# Reshaping a nanobody against TnpV

A lysine juts from a helix of the TnpV protein of Agathobacter rectalis, with glutamates and hydrophobic side chains close by. It is part of the largely helical site that this nanobody faces.

Target sequence: MNMELDYMQSGDYLIPNIVPNQQSNEPLGRMARLHRRWLETKHHGNFTALLMQGVLEDTCLEVGHKAEAEIDRLMEKMMKEENVTEELKRQDQMEWVRQVNNIKARAEEIVLETIVYTL

Starting nanobody: QVQLQESGGGLVQAGGSLRLSCAVSGIAASDINVYWYRQAPGKQRELVAIIFTDGETNYADSAKGRFTISRDNTKNTVYLQMDNLKPEDTAVYYCNAYYDDDEYWGQGTQVTVSS

Computed backbone of the complex, before any changes:
């Protein structure tokens, strides 16, 4: 964290503008919301500490972004490993969709246990 | 026909070690992602570890640093080496794989860790 002293205008005055650590206004995605709820219900001490430090929402956003990136990585990897290809999509689009959805569900289970539901 | 069969469970004292085996038949173990799950009484089944076809491994937080998943292609078997066992590790352990749009499970092997 870098804190810089500058000034902002308030009416006719210049006052010091101290910019504290800012939490993002980004709404929590699903994985971030799952992490938040898991902290709140299973790890209340950690939840309260992060809330009092003013970093709870940013912590959950970070976990959520990491989780979504890992889901994407695992999806690509598993689709390649299981031969879920553009050729399959062309031959049988409904089967391709079914296999992609199955892979996504399995990738999400992995990410929940390895990233989202961890401290 | 793909089949998975676990072995190696048993009773062990806390701090001890066990090695579980998942014998794979009907397909090369290197052609499937193999998962280890466990289920303790009164708890939901939880993921423990994964070994992917390319050899990458992932671990649940409860297993990191104590358990190691590995594969021996000549024996067509996936192993879960469990070290520094704790009473909380007491569960039925299952291996699992997905192949050709079907899901396969072994029968499970009981691990009991006494304090």
């Amino acid at each position: 964290m870098n804190m810089e002293l500058d000034y902002m205008q308030s009416g006719d005055y210049l006052i010091p503008n101290i910019v504290p650590n800012q939490q993002s206004n980004e709404p929590l995605g699903r994985m971030a919301r799952l992490h938040r709820r898991w902290l709140e219900t299973k790890h209340h001490g950690n939840f309260t500490a992060l809330l009092m430090q003013g970093v709870l929402e940013d912590t959950c956003l970070e976990v959520g972004h990491k989780a979504e990136a890992e889901i994407d990585r695992l999806m690509e990897k598993m689709m390649k490993e299981e031969n879920v290809t553009e050729e399959l999509k062309r031959q049988d689009q409904m089967e391709w969709v079914r296999q992609v959805n199955n892979i996504k569900a399995r990738a999400e289970e992995i990410v929940l246990e390895t990233i989202v539901y961890t401290l | 026909q793909v089949q998975l069969q676990e072995s190696g469970g048993g009773l062990v004292q806390a701090g001890g070690s066990l090695r579980l085996s998942c014998a794979v038949s009907g397909i090369a173990a290197s052609d499937i992602n193999v998962y280890w799950y466990r289920q303790a009484p009164g708890k939901q089944r939880e993921l423990v570890a994964i070994i992917f076809t390319d050899g990458e491994t992932n671990y649940a937080d409860s297993a990191k640093g104590r358990f190691t998943i590995s594969r021996d292609n000549t024996k067509n078997t996936v192993y879960l080496q469990m070290d520094n066992l704790k009473p909380e590790d007491t569960a039925v352990y299952y291996c699992n794989a997905y192949y050709d749009d079907d899901e396969y499970w072994g029968q499970g092997t009981q691990v009991t860790v006494s304090s």

Binding was never measured; every structure and outcome here comes from computer prediction. Numbering runs sequentially along each chain, without an antibody scheme. The lysine is the target's K77, and each round makes replacements in the template, the best nanobody so far.

## D54G and D101F

The binder's D54 in CDR2 and D101 in CDR3 form salt bridges with target K77 and R98 respectively, while lying near the like-charged E81 and E95. Do D54G and D101F together tighten or loosen binding?

They loosen it greatly, by the look of the prediction, and leave no reliable pose. Losing the salt bridges may outweigh any relief from repulsion, though neither replacement can be blamed individually.

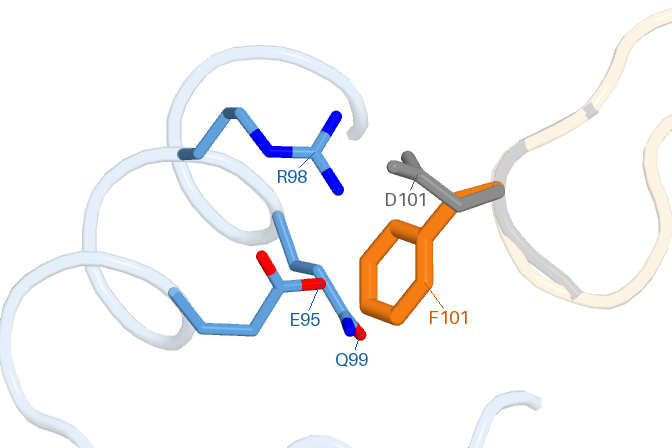
D101F laid onto the template's pose near target E95, R98 and Q99, with the old side chain gray, the new one orange and target residues blue. Only one of the repeated predictions is pictured each time, with dashes for its possible hydrogen bonds; a bond that most other predictions lack is treated as absent in the text.

## Y98F and D101T

In CDR3, binder Y98 rests against target R106, and D101 pairs with target R98. Does combining Y98F with D101T sacrifice binding strength?

Yes, much of the predicted strength goes, and the nanobody cannot be placed with confidence. A hydroxyl and a charge disappear together, so the cause stays open.

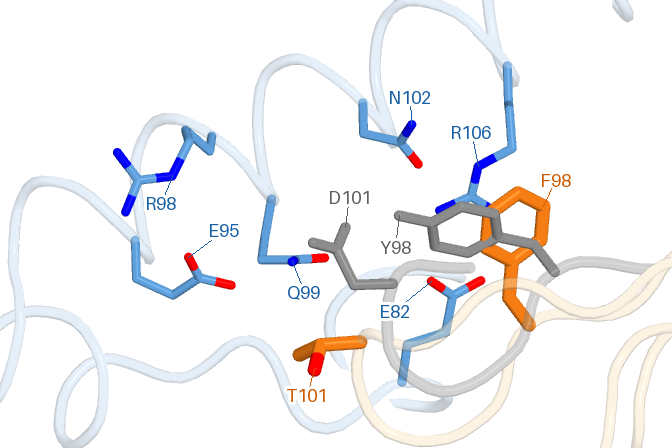
Y98F and D101T near target E82, E95, R98, Q99, N102 and R106.

## F52Y

F52 in CDR2 nestles against target L74, K77 and M78. Where does the F52Y variant stand relative to the template?

Far behind in predicted binding, with no dependable pose. This greasy patch, which includes the lysine's hydrocarbon stem, probably accommodates an added hydroxyl poorly.

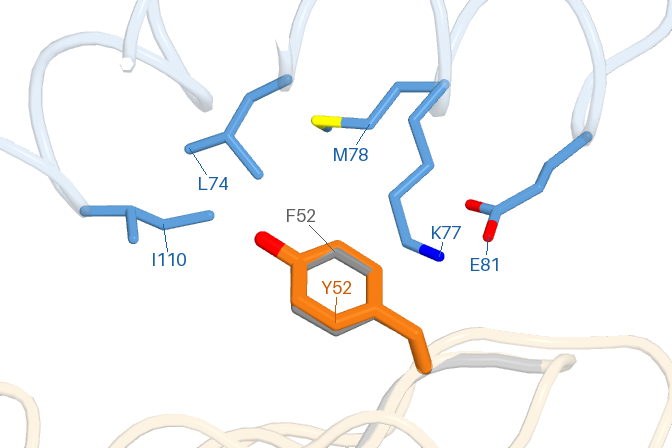
F52Y laid onto the template's pose near target L74, K77, M78, E81 and I110.

## Y35S

Y35 in CDR1 leans on target I110. Is binding tighter or looser with Y35S?

Much looser in the model, which settles on no clear arrangement. Serine is presumably too small to cover the isoleucine.

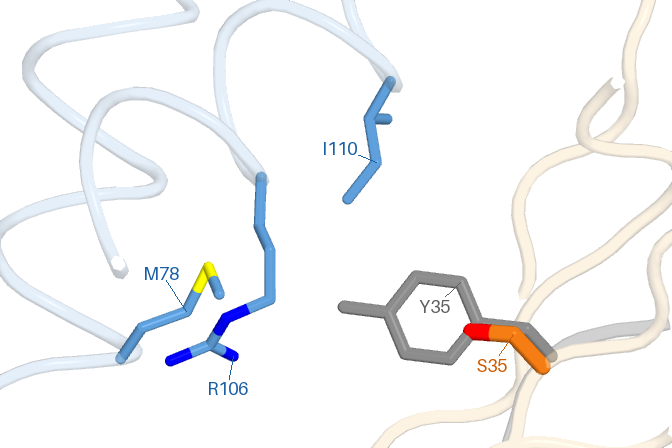
Y35S near target M78, R106 and I110.

## Y99E

The binder's Y99 in CDR3 has no lasting contact with the target. Does Y99E cost binding strength?

Yes, the predicted loss is large, and the pose becomes uncertain. Contacts do not explain this; the ring may support the loop, or another charge may be unwelcome in an already acidic CDR3.

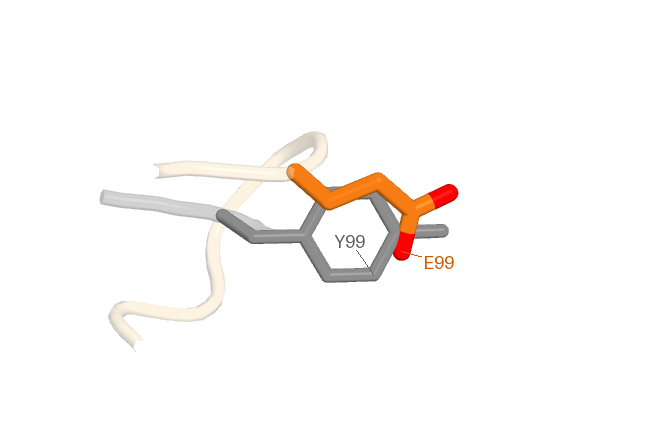
Y99E, with no target residue close enough to be drawn.

## E56D

E56 in CDR2 forms salt bridges with target R73 and K77 and lies along the lysine, near the like-charged E70. How does E56D compare with the template?

It falls far behind in computed binding and lacks a trustworthy pose. Aspartate keeps the charge but is a carbon shorter, which suggests that reach matters.

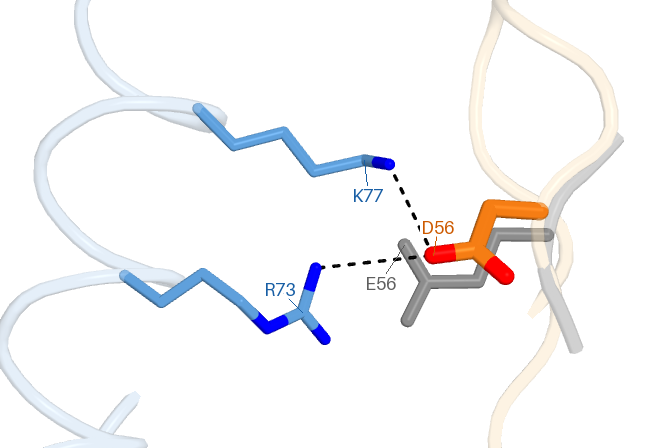
E56D near target R73 and K77.

## Y35Q

Does Y35Q, replacing the CDR1 ring that lies on target I110, tighten or loosen binding?

It is predicted to loosen it sharply, leaving the placement unresolved. Glutamine is longer than serine, but neither offers the broad aromatic face this spot seems to need.

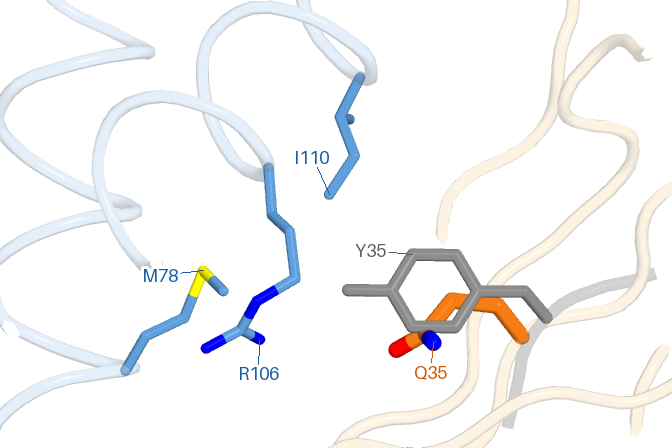
Y35Q near target M78, R106 and I110.

## Y59S

Y59 in CDR2 only grazes target T114. Does Y59S give up binding strength?

No, predicted strength improves, and this variant becomes the template. Serine brushes T114 just as lightly, so the contacts offer no explanation for the gain.

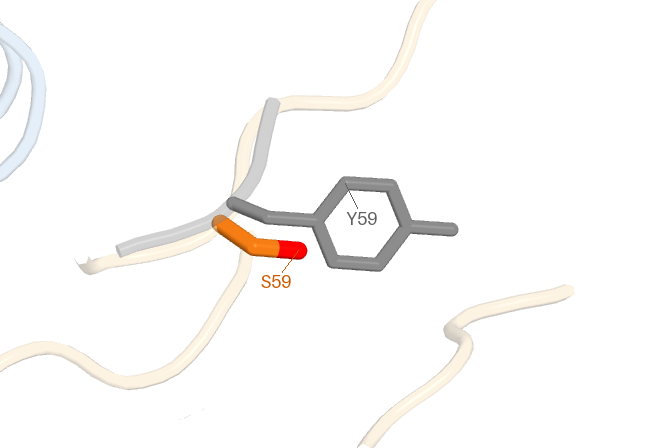
Y59S, with no target residue close enough to be drawn.

## I50L and Y98W

I50 in CDR2 now just skims target I110, while binder Y98 sits against R106. Where do I50L and Y98W together leave the design?

Far behind the template in predicted binding. Yet L50 presses against I110, and W98 covers target N102 as well as R106. Extra contact need not mean a better fit, and either replacement could be responsible.

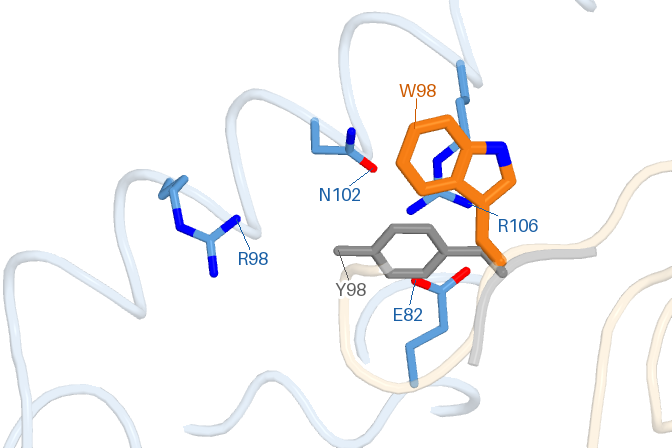
Y98W near target E82, R98, N102 and R106.

## D101G

Binder D101 pairs with target R98 and lies against Q99, close to the negative E95. With D101G, is binding tightened or loosened?

Tightened, according to the model, and the replacement joins the template. The glycine backbone hydrogen-bonds to target R98, and binder Y35 gains a hydrogen bond to R106. Relief from E95 and a more flexible loop may more than repay the lost salt bridge.

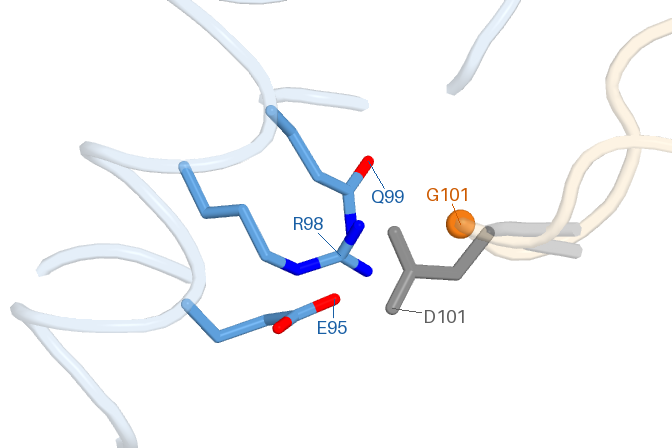
D101G near target E95, R98 and Q99.

## N58S and G101Y

N58 in CDR2 has only glancing contact with target T114, and G101 holds target R98 through its backbone. Do N58S and G101Y sacrifice strength?

No, computed binding improves, and both are carried forward. S58 still just brushes T114. Y101 lies against target N83, L88 and Q99, hydrogen-bonds to the backbone of N83, and uses its own backbone to bond with Q99. These contacts make the tyrosine a plausible contributor, but the pair cannot be separated here.

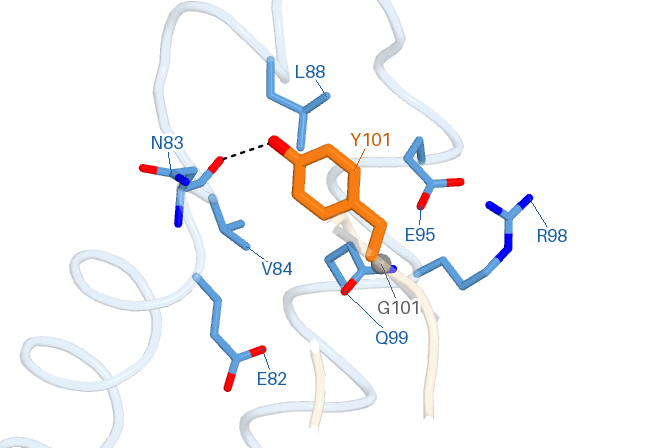
G101Y near target E82, N83, V84, L88, E95, R98 and Q99.

## Y101L

Binder Y101 spans target N83, L88 and Q99, with hydrogen bonds at both ends. Where does Y101L stand against the template?

Far behind in modelled binding. Leucine retains only the packing against Q99, the pose shifts, and binder F52 loses target M78. Tyrosine's reach and hydroxyl appear to steady the wider interface.

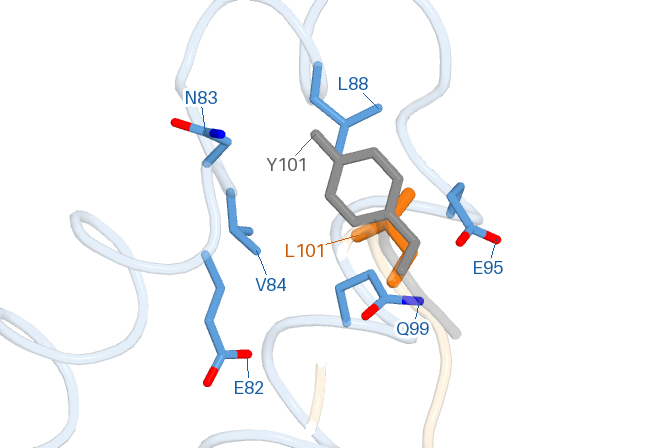
Y101L near target E82, N83, V84, L88, E95 and Q99.

## E56N

Binder E56 still pairs with target R73 and K77, near E70. Does E56N tighten or loosen the hold?

The predicted hold is far looser, with no convincing pose. Short and neutral, asparagine would escape repulsion from E70, but the salt bridges seem to matter more.

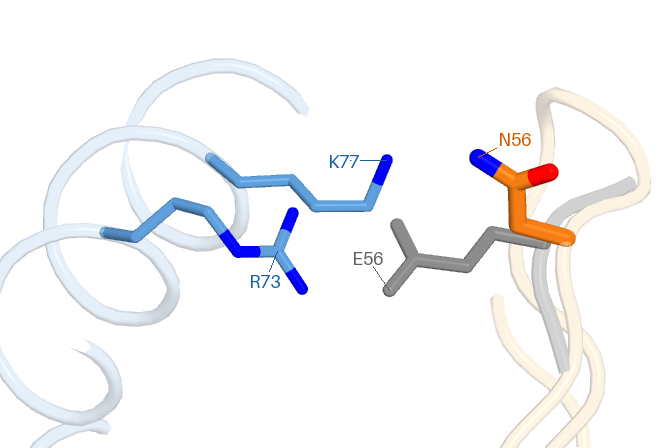
E56N laid onto the template's pose near target R73 and K77.

## S59N and Y98L

Binder S59 lightly meets target E113 and T114, and Y98 rests on R106. Do S59N and Y98L cost strength?

Yes, a great deal in the prediction. N59 grazes T114 and L98 still meets R106, but the pose moves. Binder Y101 loses its hold on target N83 and its hydrogen bond to Q99. A smaller residue at 98 may unsettle CDR3, though S59N could contribute.

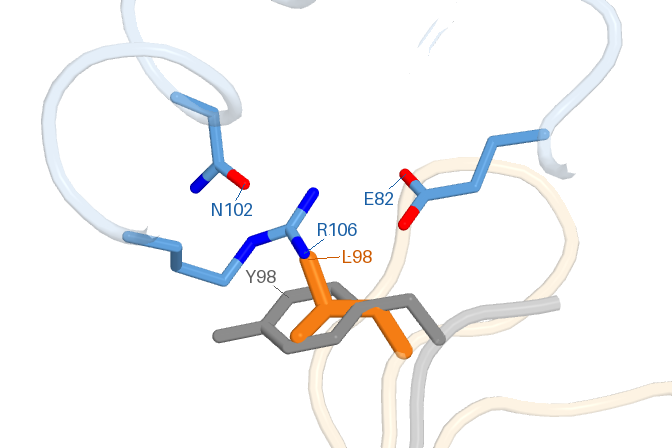
Y98L near target E82, N102 and R106.

## Y98A

Binder Y98 lies against target R106. How does Y98A alone compare with the template?

It trails far behind in predicted binding. Alanine scarcely reaches target E82 and R106, and although binder Y35 now leans on R106, Y101 stops packing against N83. The ring at 98 likely both covers the arginine and helps position the loop.

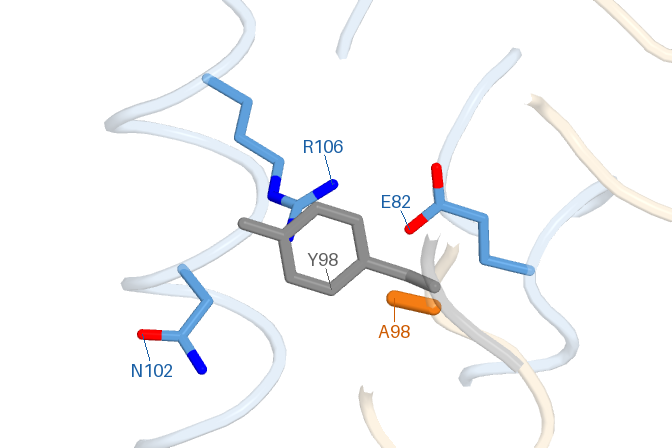
Y98A near target E82, N102 and R106.

## Y101V

Binder Y101 contacts target N83, L88 and Q99. Is binding tighter or looser with Y101V?

Far looser in the calculation, with no secure placement. Like leucine, valine lacks the length and hydroxyl to bond with N83, and it probably cannot bend the loop as glycine can.

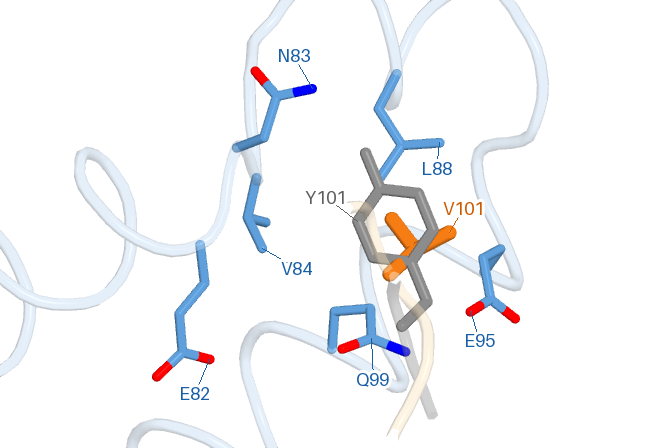
Y101V near target E82, N83, V84, L88, E95 and Q99.

## Y35I and E56K

Binder Y35 hydrogen-bonds to target R106, and E56 pairs with R73 and K77. Do Y35I and E56K sacrifice binding strength?

Yes, predicted strength drops steeply and no credible pose emerges. Isoleucine cannot make the hydrogen bond, and lysine would face positive neighbors; either could account for the loss.

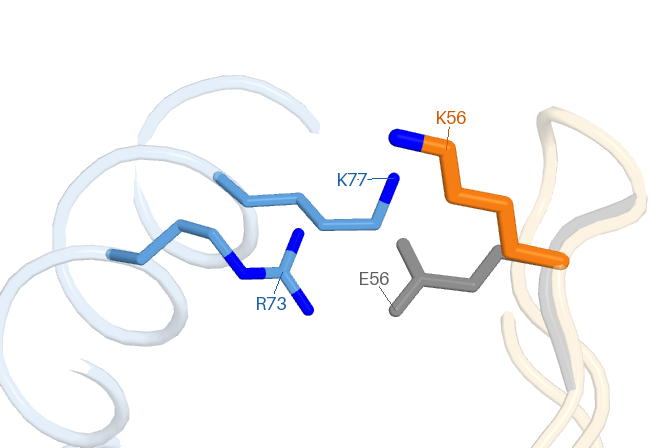
E56K laid onto the template's pose near target R73 and K77.

## What does this target want from a binder?

The best design carries N58S, Y59S and D101Y, the last reached by way of glycine. Its predicted binding is far better than the starting nanobody's, and its interface is modelled with confidence.

Final nanobody: QVQLQESGGGLVQAGGSLRLSCAVSGIAASDINVYWYRQAPGKQRELVAIIFTDGETSSADSAKGRFTISRDNTKNTVYLQMDNLKPEDTAVYYCNAYYDYDEYWGQGTQVTVSS

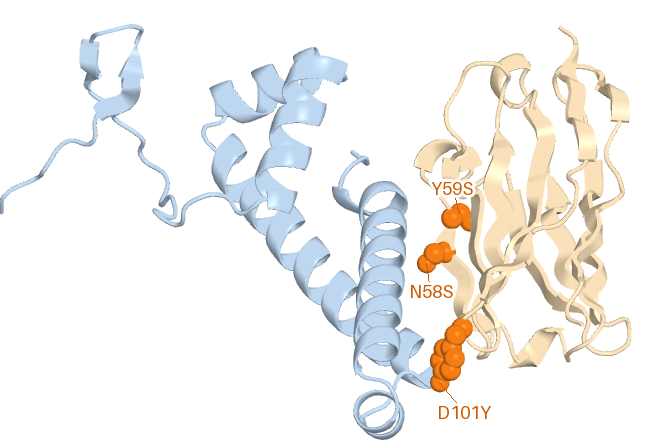
The final complex, with the target pale blue, the binder pale orange and side chains that differ from the start as orange spheres.

The predictions favor a plain aromatic ring at binder position 52, against target L74, K77 and M78, and a long acidic side chain at 56, reaching R73 and K77. They favor tyrosines at 35 and 98 around target R106, and another at 101 to stretch from Q99 to N83 and L88. At the edge, serine is preferred to tyrosine at 59 and is compatible with the best design at 58.

Other modelled contacts were never probed individually. Binder N33 and T53 hydrogen-bond to target E81, and D54 pairs with K77. From the framework, Y37 and L47 cover target E109 and I110, while D61 meets E113 and T118.

The predictions argue against adding a hydroxyl at binder position 52, shortening or neutralizing 56, shrinking 35 or 98, and trading Y101 for leucine or valine. They also disfavor glutamate in place of binder Y99, a reminder that a residue can matter without steadily touching the target.